# Side-chain edits in an antibody Fv against a Halomonas histidine kinase

The target was a multi-sensor hybrid histidine kinase from Halomonas, possibly a single domain of it: MTLPLESLREFDIDAGLVYADGDQELYLEVLAMFHEQLTTEFAGLPQRLRTDITTDLARQAHTLKGSASSVGATHIAAAAQVIDQQIKEGKTSLEVELLDRLHASIQSALHELNSVL

The starting Fv, numbered sequentially along each chain, was: VH: QVQLQESGPGLVKPSETLSLTCTVSGGSTNFAKFEFTWIRQSPGKGLEWIGHIRLGDLTYYNPSLKSRLTISIDTSKTQFSLKLSSVTAADTAIYYCVRKVLSYGDIIWGQGTMVTVSS VL: DIQMTQSPSSLSASVGDRVTITCQASQDVGEDLNWYQQKPGKAPKLLIYDISNLQTGVPSRFSGSGSGTDFTFTISSLQPEDIATYFCQHDGLQSSAFGGGTKVEIK

Folding the sequences together gives this model.
Amino acid sequence: MTLPLESLREFDIDAGLVYADGDQELYLEVLAMFHEQLTTEFAGLPQRLRTDITTDLARQAHTLKGSASSVGATHIAAAAQVIDQQIKEGKTSLEVELLDRLHASIQSALHELNSVL
Amino acid sequence: QVQLQESGPGLVKPSETLSLTCTVSGGSTNFAKFEFTWIRQSPGKGLEWIGHIRLGDLTYYNPSLKSRLTISIDTSKTQFSLKLSSVTAADTAIYYCVRKVLSYGDIIWGQGTMVTVSS
Amino acid sequence: DIQMTQSPSSLSASVGDRVTITCQASQDVGEDLNWYQQKPGKAPKLLIYDISNLQTGVPSRFSGSGSGTDFTFTISSLQPEDIATYFCQHDGLQSSAFGGGTKVEIK
């Protein structure tokens, strides 16, 4: 038995439905794709961002911001936004607290996605 | 490694239907992850967005072409297609297909294919 | 629908010069603004995505800035290999549009 989408705390459903053109079944497919991204493309990204920031890592952080915003993952999007902005400002290392916040947001979102998918 | 290749006839007669196929190779077959776009380029209009399909289902067309245009996707053949009916000389252009990842990640362009509309 | 007005349509500059190209959208496009370089006989090449993000492998002399409706593309020190036509693009969820292009030549 799955929980209703409205019970999710890590996702703003109204924002995510805009991306899916109002189609709730399509939005569930979008959430499944985001879940896959978090466990593959973005796996370990907060830890990888502890190293020197390469052009590829900068791109991955920016892509996570965009993906999270599109699906309504507001906490991930907020943390990724700060990271994206700091990288654009030329920082070569990021604060551990910021990266821990990103990690915690990702884990919380994965936990919720596991309960509804 | 991912490659996009446009194919179709290079010459089309006026009033007929232009039909093009974009074949995607070397990448994921989960087409719902991608946005596929047709763009054309002519001397008179420069670069022109024709239309795109998102999430394997959501199709959007340039309003100026919409009445003549069909874009479709065949996930079993990893193909993305364009049909433009009732063509005129104004439809002569280089036609490109483009793939974009869901999150505005990598953008990949095909090499383009020239289509001439002439008697 | 959204129209992109790009200027100038052409320019000539010397090697080492700063080159600036502008693009104006008919309405707010958020961050959905890209810049492309195109050389004759080739498909357009993405240089900058989402206003200011440099594509992998693109030299740092290229940059982008702006917000809302007004956007700027800059080459800080023009090189001979930068002779090309440059395009801005709005690339949104439901539509896309290109600027008219700017042909850049060396004096």

All structures and binding effects described here were computed, and only experiments could confirm them.

## Step 1: Heavy leucine 58 to tyrosine

Carrying tyrosine in place of heavy Leu58, the binder was predicted to attach far less firmly than the starting baseline. The leucine, in CDR-H2, had rested against target Ala20, Asp21 and Leu26. The variant could not be placed reliably on the target, so its contacts offered no explanation, although the larger ring may have been hard to accommodate. Leucine stayed.

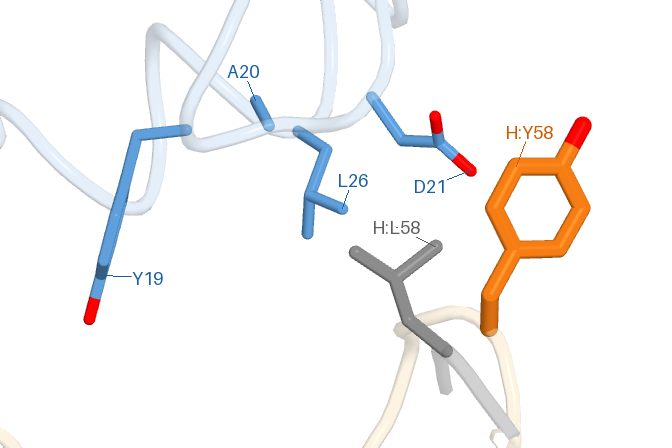
Heavy leucine 58 (gray) to tyrosine (orange), with the variant superimposed on the earlier pose and target Tyr19, Ala20, Asp21 and Leu26 in blue. These views use one predicted model apiece and draw its polar contacts as dashes; the text follows the consensus of the predictions, so the two can differ.

## Step 2: Heavy leucine 102 to arginine

Where heavy leucine 102 was changed to arginine, computed affinity was roughly preserved. This CDR-H3 leucine had leaned on target Tyr19, which arginine only grazed. Elsewhere, hydrogen bonds appeared from the heavy Ser103 backbone to target Thr63 and from heavy Tyr104 to target Glu41, while light Tyr49 lost its packing with target His62. Gains and losses may have cancelled, and the baseline stood.

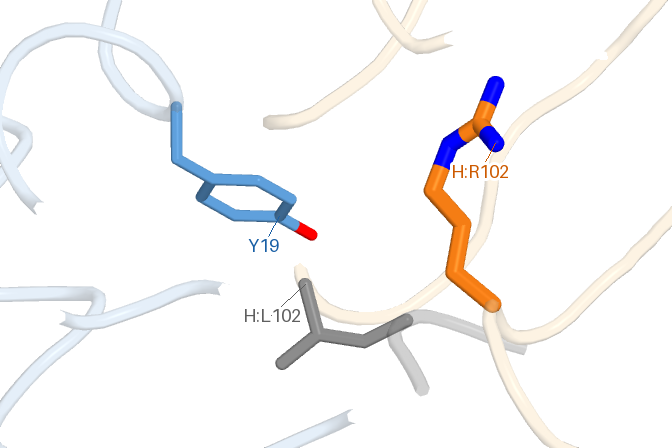
Heavy leucine 102 to arginine beside target Tyr19, with the old binder superimposed on the new pose.

## Step 3: Heavy alanine 32 to arginine

When heavy alanine 32 became arginine, the complex was predicted to form far more readily. The alanine, in CDR-H1, had scarcely reached target Met33. Arginine lay against target Met33 and Glu29 and formed a salt bridge with the glutamate, so its length and positive charge probably supplied the gain. Heavy Tyr104 also met target Gly66, while heavy Lys33 ceased to lie against target Met33. Heavy Arg32 entered the baseline.

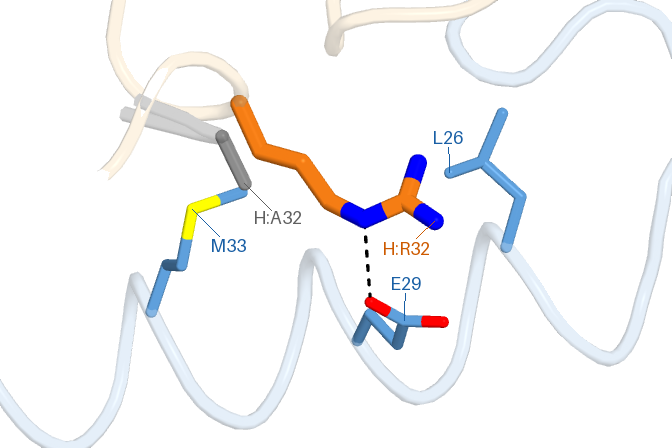
Heavy alanine 32 to arginine, with target Leu26, Glu29 and Met33.

## Step 4: Heavy serine 103 to leucine

The heavy serine 103 to leucine variant was modelled as engaging the target more strongly than the baseline did. In that baseline, the CDR-H3 serine had made no persistent contact. Leucine settled among target Tyr19, Val30, Met33, Phe34, Gln37 and Val71, and its backbone formed hydrogen bonds with target Tyr19, Gln37 and Ser67. Filling this largely nonpolar pocket between helices was the likely benefit.

Around it, heavy Leu102 gained packing with target Met33, and light Asn53 a hydrogen bond to target His62. Heavy Arg32 drew away from target Met33, and heavy Leu55 from target Tyr19. The edit was carried forward.

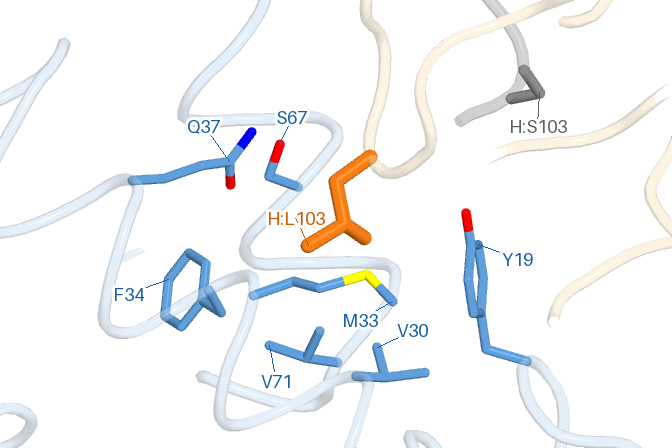
Heavy serine 103 to leucine among target Tyr19, Val30, Met33, Phe34, Gln37, Ser67 and Val71, with the old binder superimposed on the new pose.

## Step 5: Heavy lysine 33 to leucine

Introduced into the binder, heavy lysine 33 to leucine severely compromised predicted affinity. In the baseline, this CDR-H1 lysine formed a salt bridge with target Glu36. Leucine lay against target Met33 instead, and that nonpolar contact apparently could not replace the charge pair. Lysine was retained.

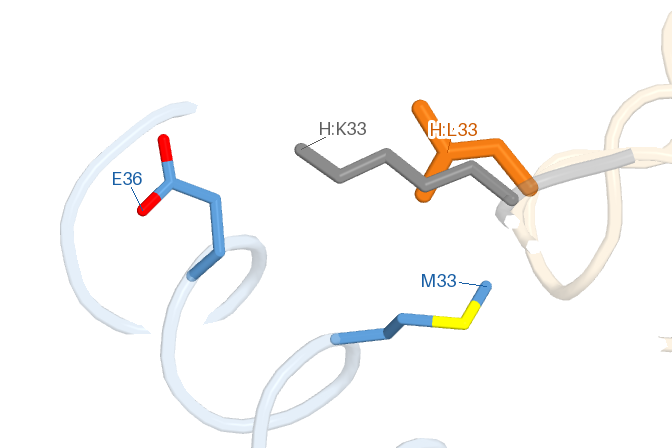
Heavy lysine 33 to leucine, with target Met33 and Glu36.

## Step 6: Heavy leucine 58 to tryptophan

With tryptophan replacing heavy Leu58, the binder was expected to attach far less firmly. Like leucine, tryptophan touched target Asp21 and Leu26, but it exchanged target Ala20 for Asp23. Together with the tyrosine result, this suggested a surface better matched to a compact aliphatic group than to a broad aromatic ring. The baseline was unchanged.

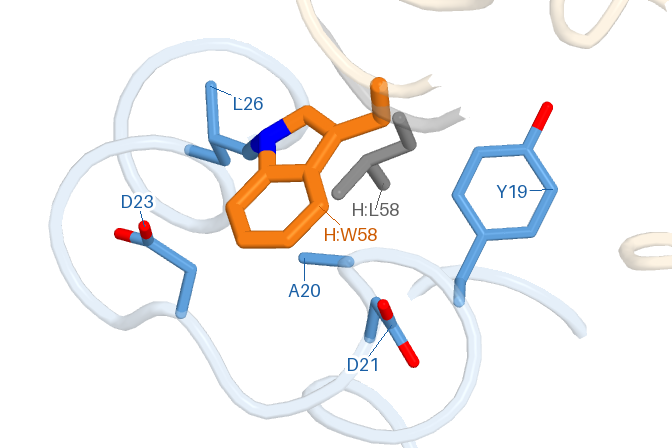
Heavy leucine 58 to tryptophan, with target Tyr19, Ala20, Asp21, Asp23 and Leu26.

## Step 7: Light threonine 56 to tyrosine

Where light threonine 56 became tyrosine, modelled affinity held about level. The CDR-L2 threonine had only brushed target Arg59, whereas tyrosine lay against it. Light Leu93 also gained contact with target Val18. The added contacts brought no evident advantage, and threonine stayed.

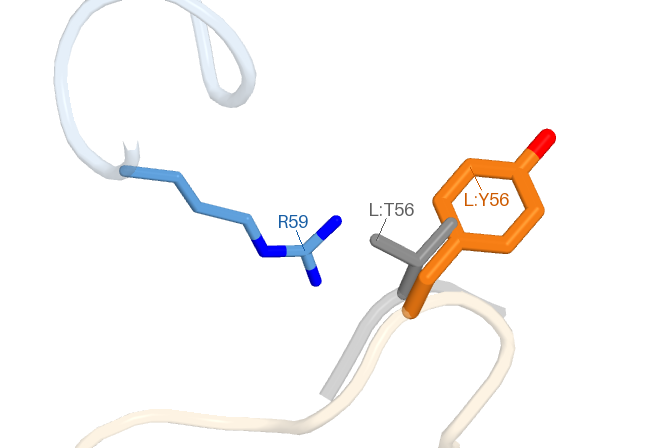
Light threonine 56 to tyrosine beside target Arg59.

## Step 8: Heavy leucine 103 to valine

When heavy leucine 103 was changed to valine, the complex was predicted to form less readily. Valine touched target Met33, Ser67 and Val71 but lost leucine's packing with Tyr19, Val30, Phe34 and Gln37. Of the backbone hydrogen bonds, only that to target Tyr19 survived.

Nearby, heavy Leu102 shifted from target Met33 to Tyr19, heavy Leu55 reached target Met33, and heavy Tyr104 hydrogen-bonded to target His62. These adjustments seemingly did not make up for an underfilled pocket, and leucine remained.

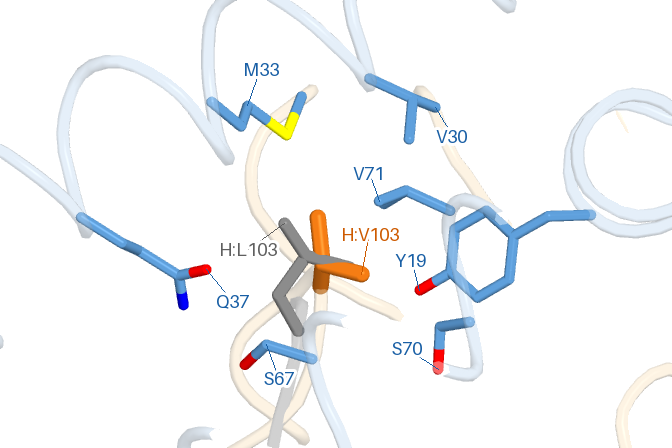
Heavy leucine 103 to valine, with target Tyr19, Val30, Met33, Gln37, Ser67, Ser70 and Val71.

## Step 9: Light threonine 56 to serine

The light threonine 56 to serine variant was computed to engage the target about as strongly as the baseline did. Both small hydroxyl side chains merely skimmed target Arg59. Since tyrosine had also made little difference, the position appeared to contribute little. The edit was set aside.

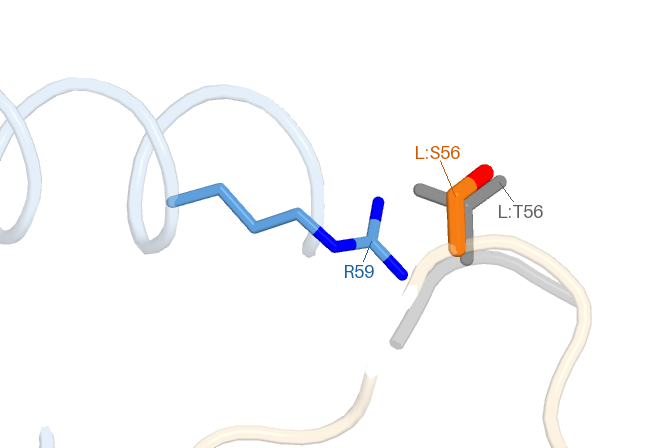
Light threonine 56 to serine beside target Arg59.

## Step 10: Heavy tyrosine 104 to serine

Introduced into CDR-H3, heavy tyrosine 104 to serine improved predicted affinity. The ring had rested on target Gly66 and Ser67, whereas serine made only glancing contact with target Gln37, Glu41, Thr63 and Ser67. Light Leu93 gained packing with target Val18, but that had also occurred without benefit in step 7. The contacts thus left the gain unexplained, though a smaller residue may have eased crowding beside heavy Leu103. Heavy Ser104 joined the baseline.

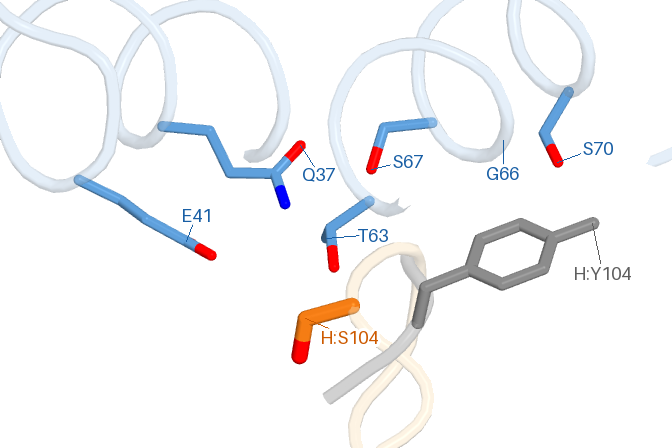
Heavy tyrosine 104 to serine, with target Gln37, Glu41, Thr63, Gly66, Ser67 and Ser70.

## Step 11: Heavy leucine 103 to isoleucine

Carrying isoleucine in place of heavy Leu103, the binder was predicted to hold the target far less firmly. Isoleucine kept the backbone hydrogen bonds to target Tyr19 and Ser67 and much of the packing, but lost target Val30 and Val71. Because the two residues are isomers, shape was the probable cause: isoleucine, like valine, branches next to the backbone, whereas leucine branches farther out. Leucine was kept.

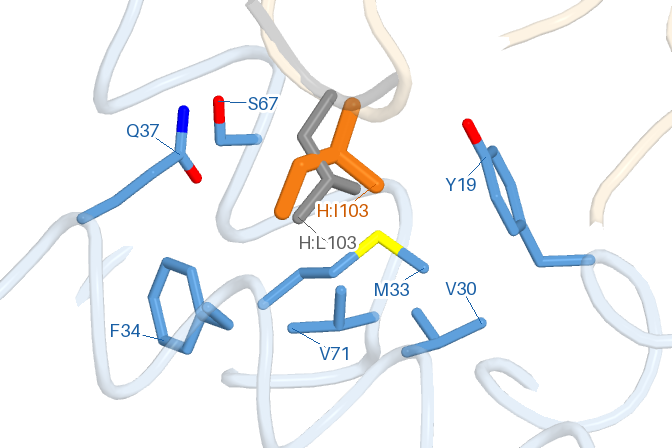
Heavy leucine 103 to isoleucine, with target Tyr19, Val30, Met33, Phe34, Gln37, Ser67 and Val71.

## Step 12: Heavy arginine 54 to leucine

Where heavy arginine 54 became leucine, computed affinity fell steeply. The CDR-H2 arginine had lain against target Tyr19 and hydrogen-bonded to its backbone. Leucine, shorter and without a side-chain donor, found no lasting contact. The hydrogen bond from heavy Tyr60 to target Asp21 also vanished, as did the contact of light Leu93 with target Val18, suggesting that arginine helped to steady the surrounding interface. The baseline kept it.

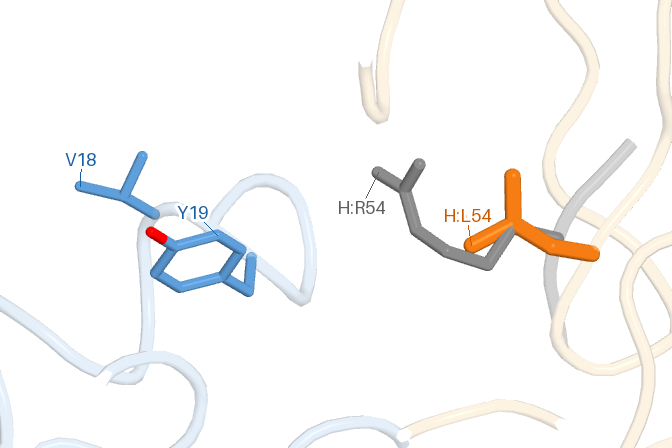
Heavy arginine 54 to leucine, with target Val18 and Tyr19.

## Step 13: Light asparagine 53 to histidine

When light asparagine 53 was changed to histidine, the complex was expected to form about as readily as before. At this CDR-L2 position, both residues lay against target His62 and hydrogen-bonded to it, so either polar group seemed able to fill the role. Asparagine remained.

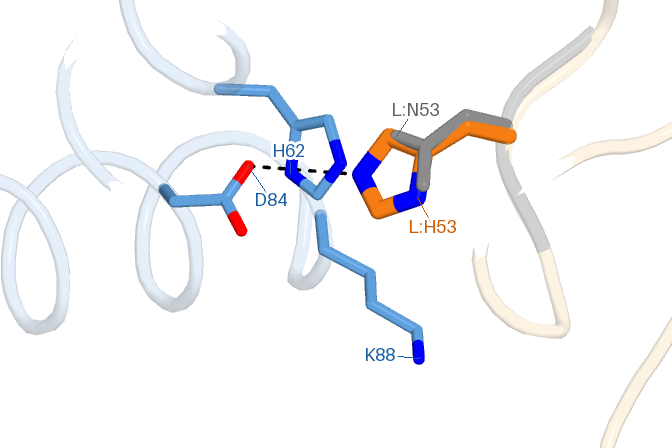
Light asparagine 53 to histidine, with target His62, Asp84 and Lys88.

## Step 14: Heavy leucine 103 to phenylalanine

The heavy leucine 103 to phenylalanine variant was modelled as engaging the target less strongly than the baseline did. The ring reached target Ser70 but lost Met33 and Phe34, and the backbone hydrogen bonds to target Tyr19 and Ser67 disappeared. Heavy Leu102 also parted from target Met33, and light Leu93 from target Val18. Phenylalanine was probably too bulky to sit as leucine had, and the edit was dropped.

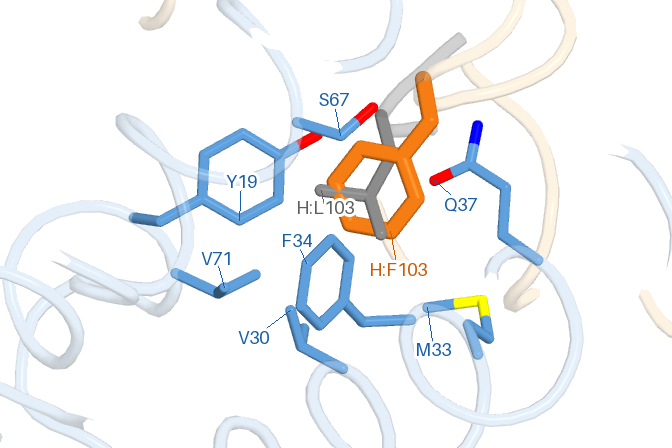
Heavy leucine 103 to phenylalanine, with target Tyr19, Val30, Met33, Phe34, Gln37, Ser67 and Val71.

## The resulting design

The best design combined three heavy-chain edits: alanine 32 to arginine, serine 103 to leucine and tyrosine 104 to serine. It was predicted to bind far better than the starting Fv, and its interface was modelled with confidence.

Its sequence was: VH: QVQLQESGPGLVKPSETLSLTCTVSGGSTNFRKFEFTWIRQSPGKGLEWIGHIRLGDLTYYNPSLKSRLTISIDTSKTQFSLKLSSVTAADTAIYYCVRKVLLSGDIIWGQGTMVTVSS VL: DIQMTQSPSSLSASVGDRVTITCQASQDVGEDLNWYQQKPGKAPKLLIYDISNLQTGVPSRFSGSGSGTDFTFTISSLQPEDIATYFCQHDGLQSSAFGGGTKVEIK

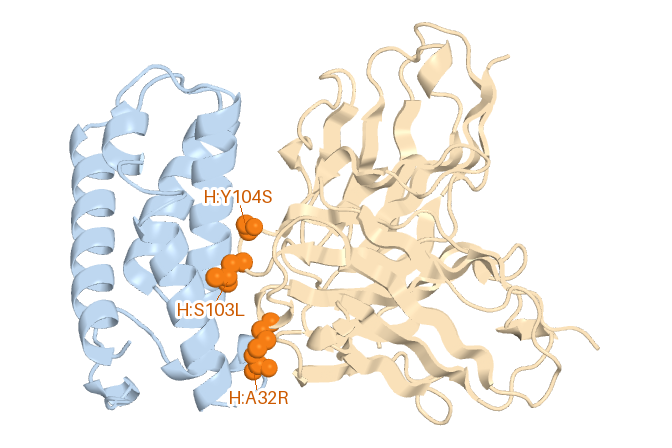
The whole final complex, with the target pale blue, the binder pale orange and the side chains that differ from the start as orange spheres.

## What this target wanted from a binder

The predictions favored leucine at heavy 103, in the pocket lined by target Tyr19, Val30, Met33, Phe34 and Val71. Serine, valine, isoleucine and phenylalanine all fared worse there, so shape appeared to matter along with hydrophobicity. At neighboring heavy 104, a small serine was preferred to tyrosine.

Around the pocket, they favored long, basic side chains: heavy Arg32 paired with target Glu29, heavy Lys33 with target Glu36, and heavy Arg54 with the backbone of target Tyr19. Heavy 58 did best as leucine, against target Ala20, Asp21 and Leu26. The light chain added polar contacts with target Arg59, His62 and Lys65, and tolerated the edits tried at light 53 and 56 without gaining from them.

The choices most to be avoided, by these predictions, were tyrosine or tryptophan at heavy 58, leucine at heavy 33 or 54, and isoleucine at heavy 103.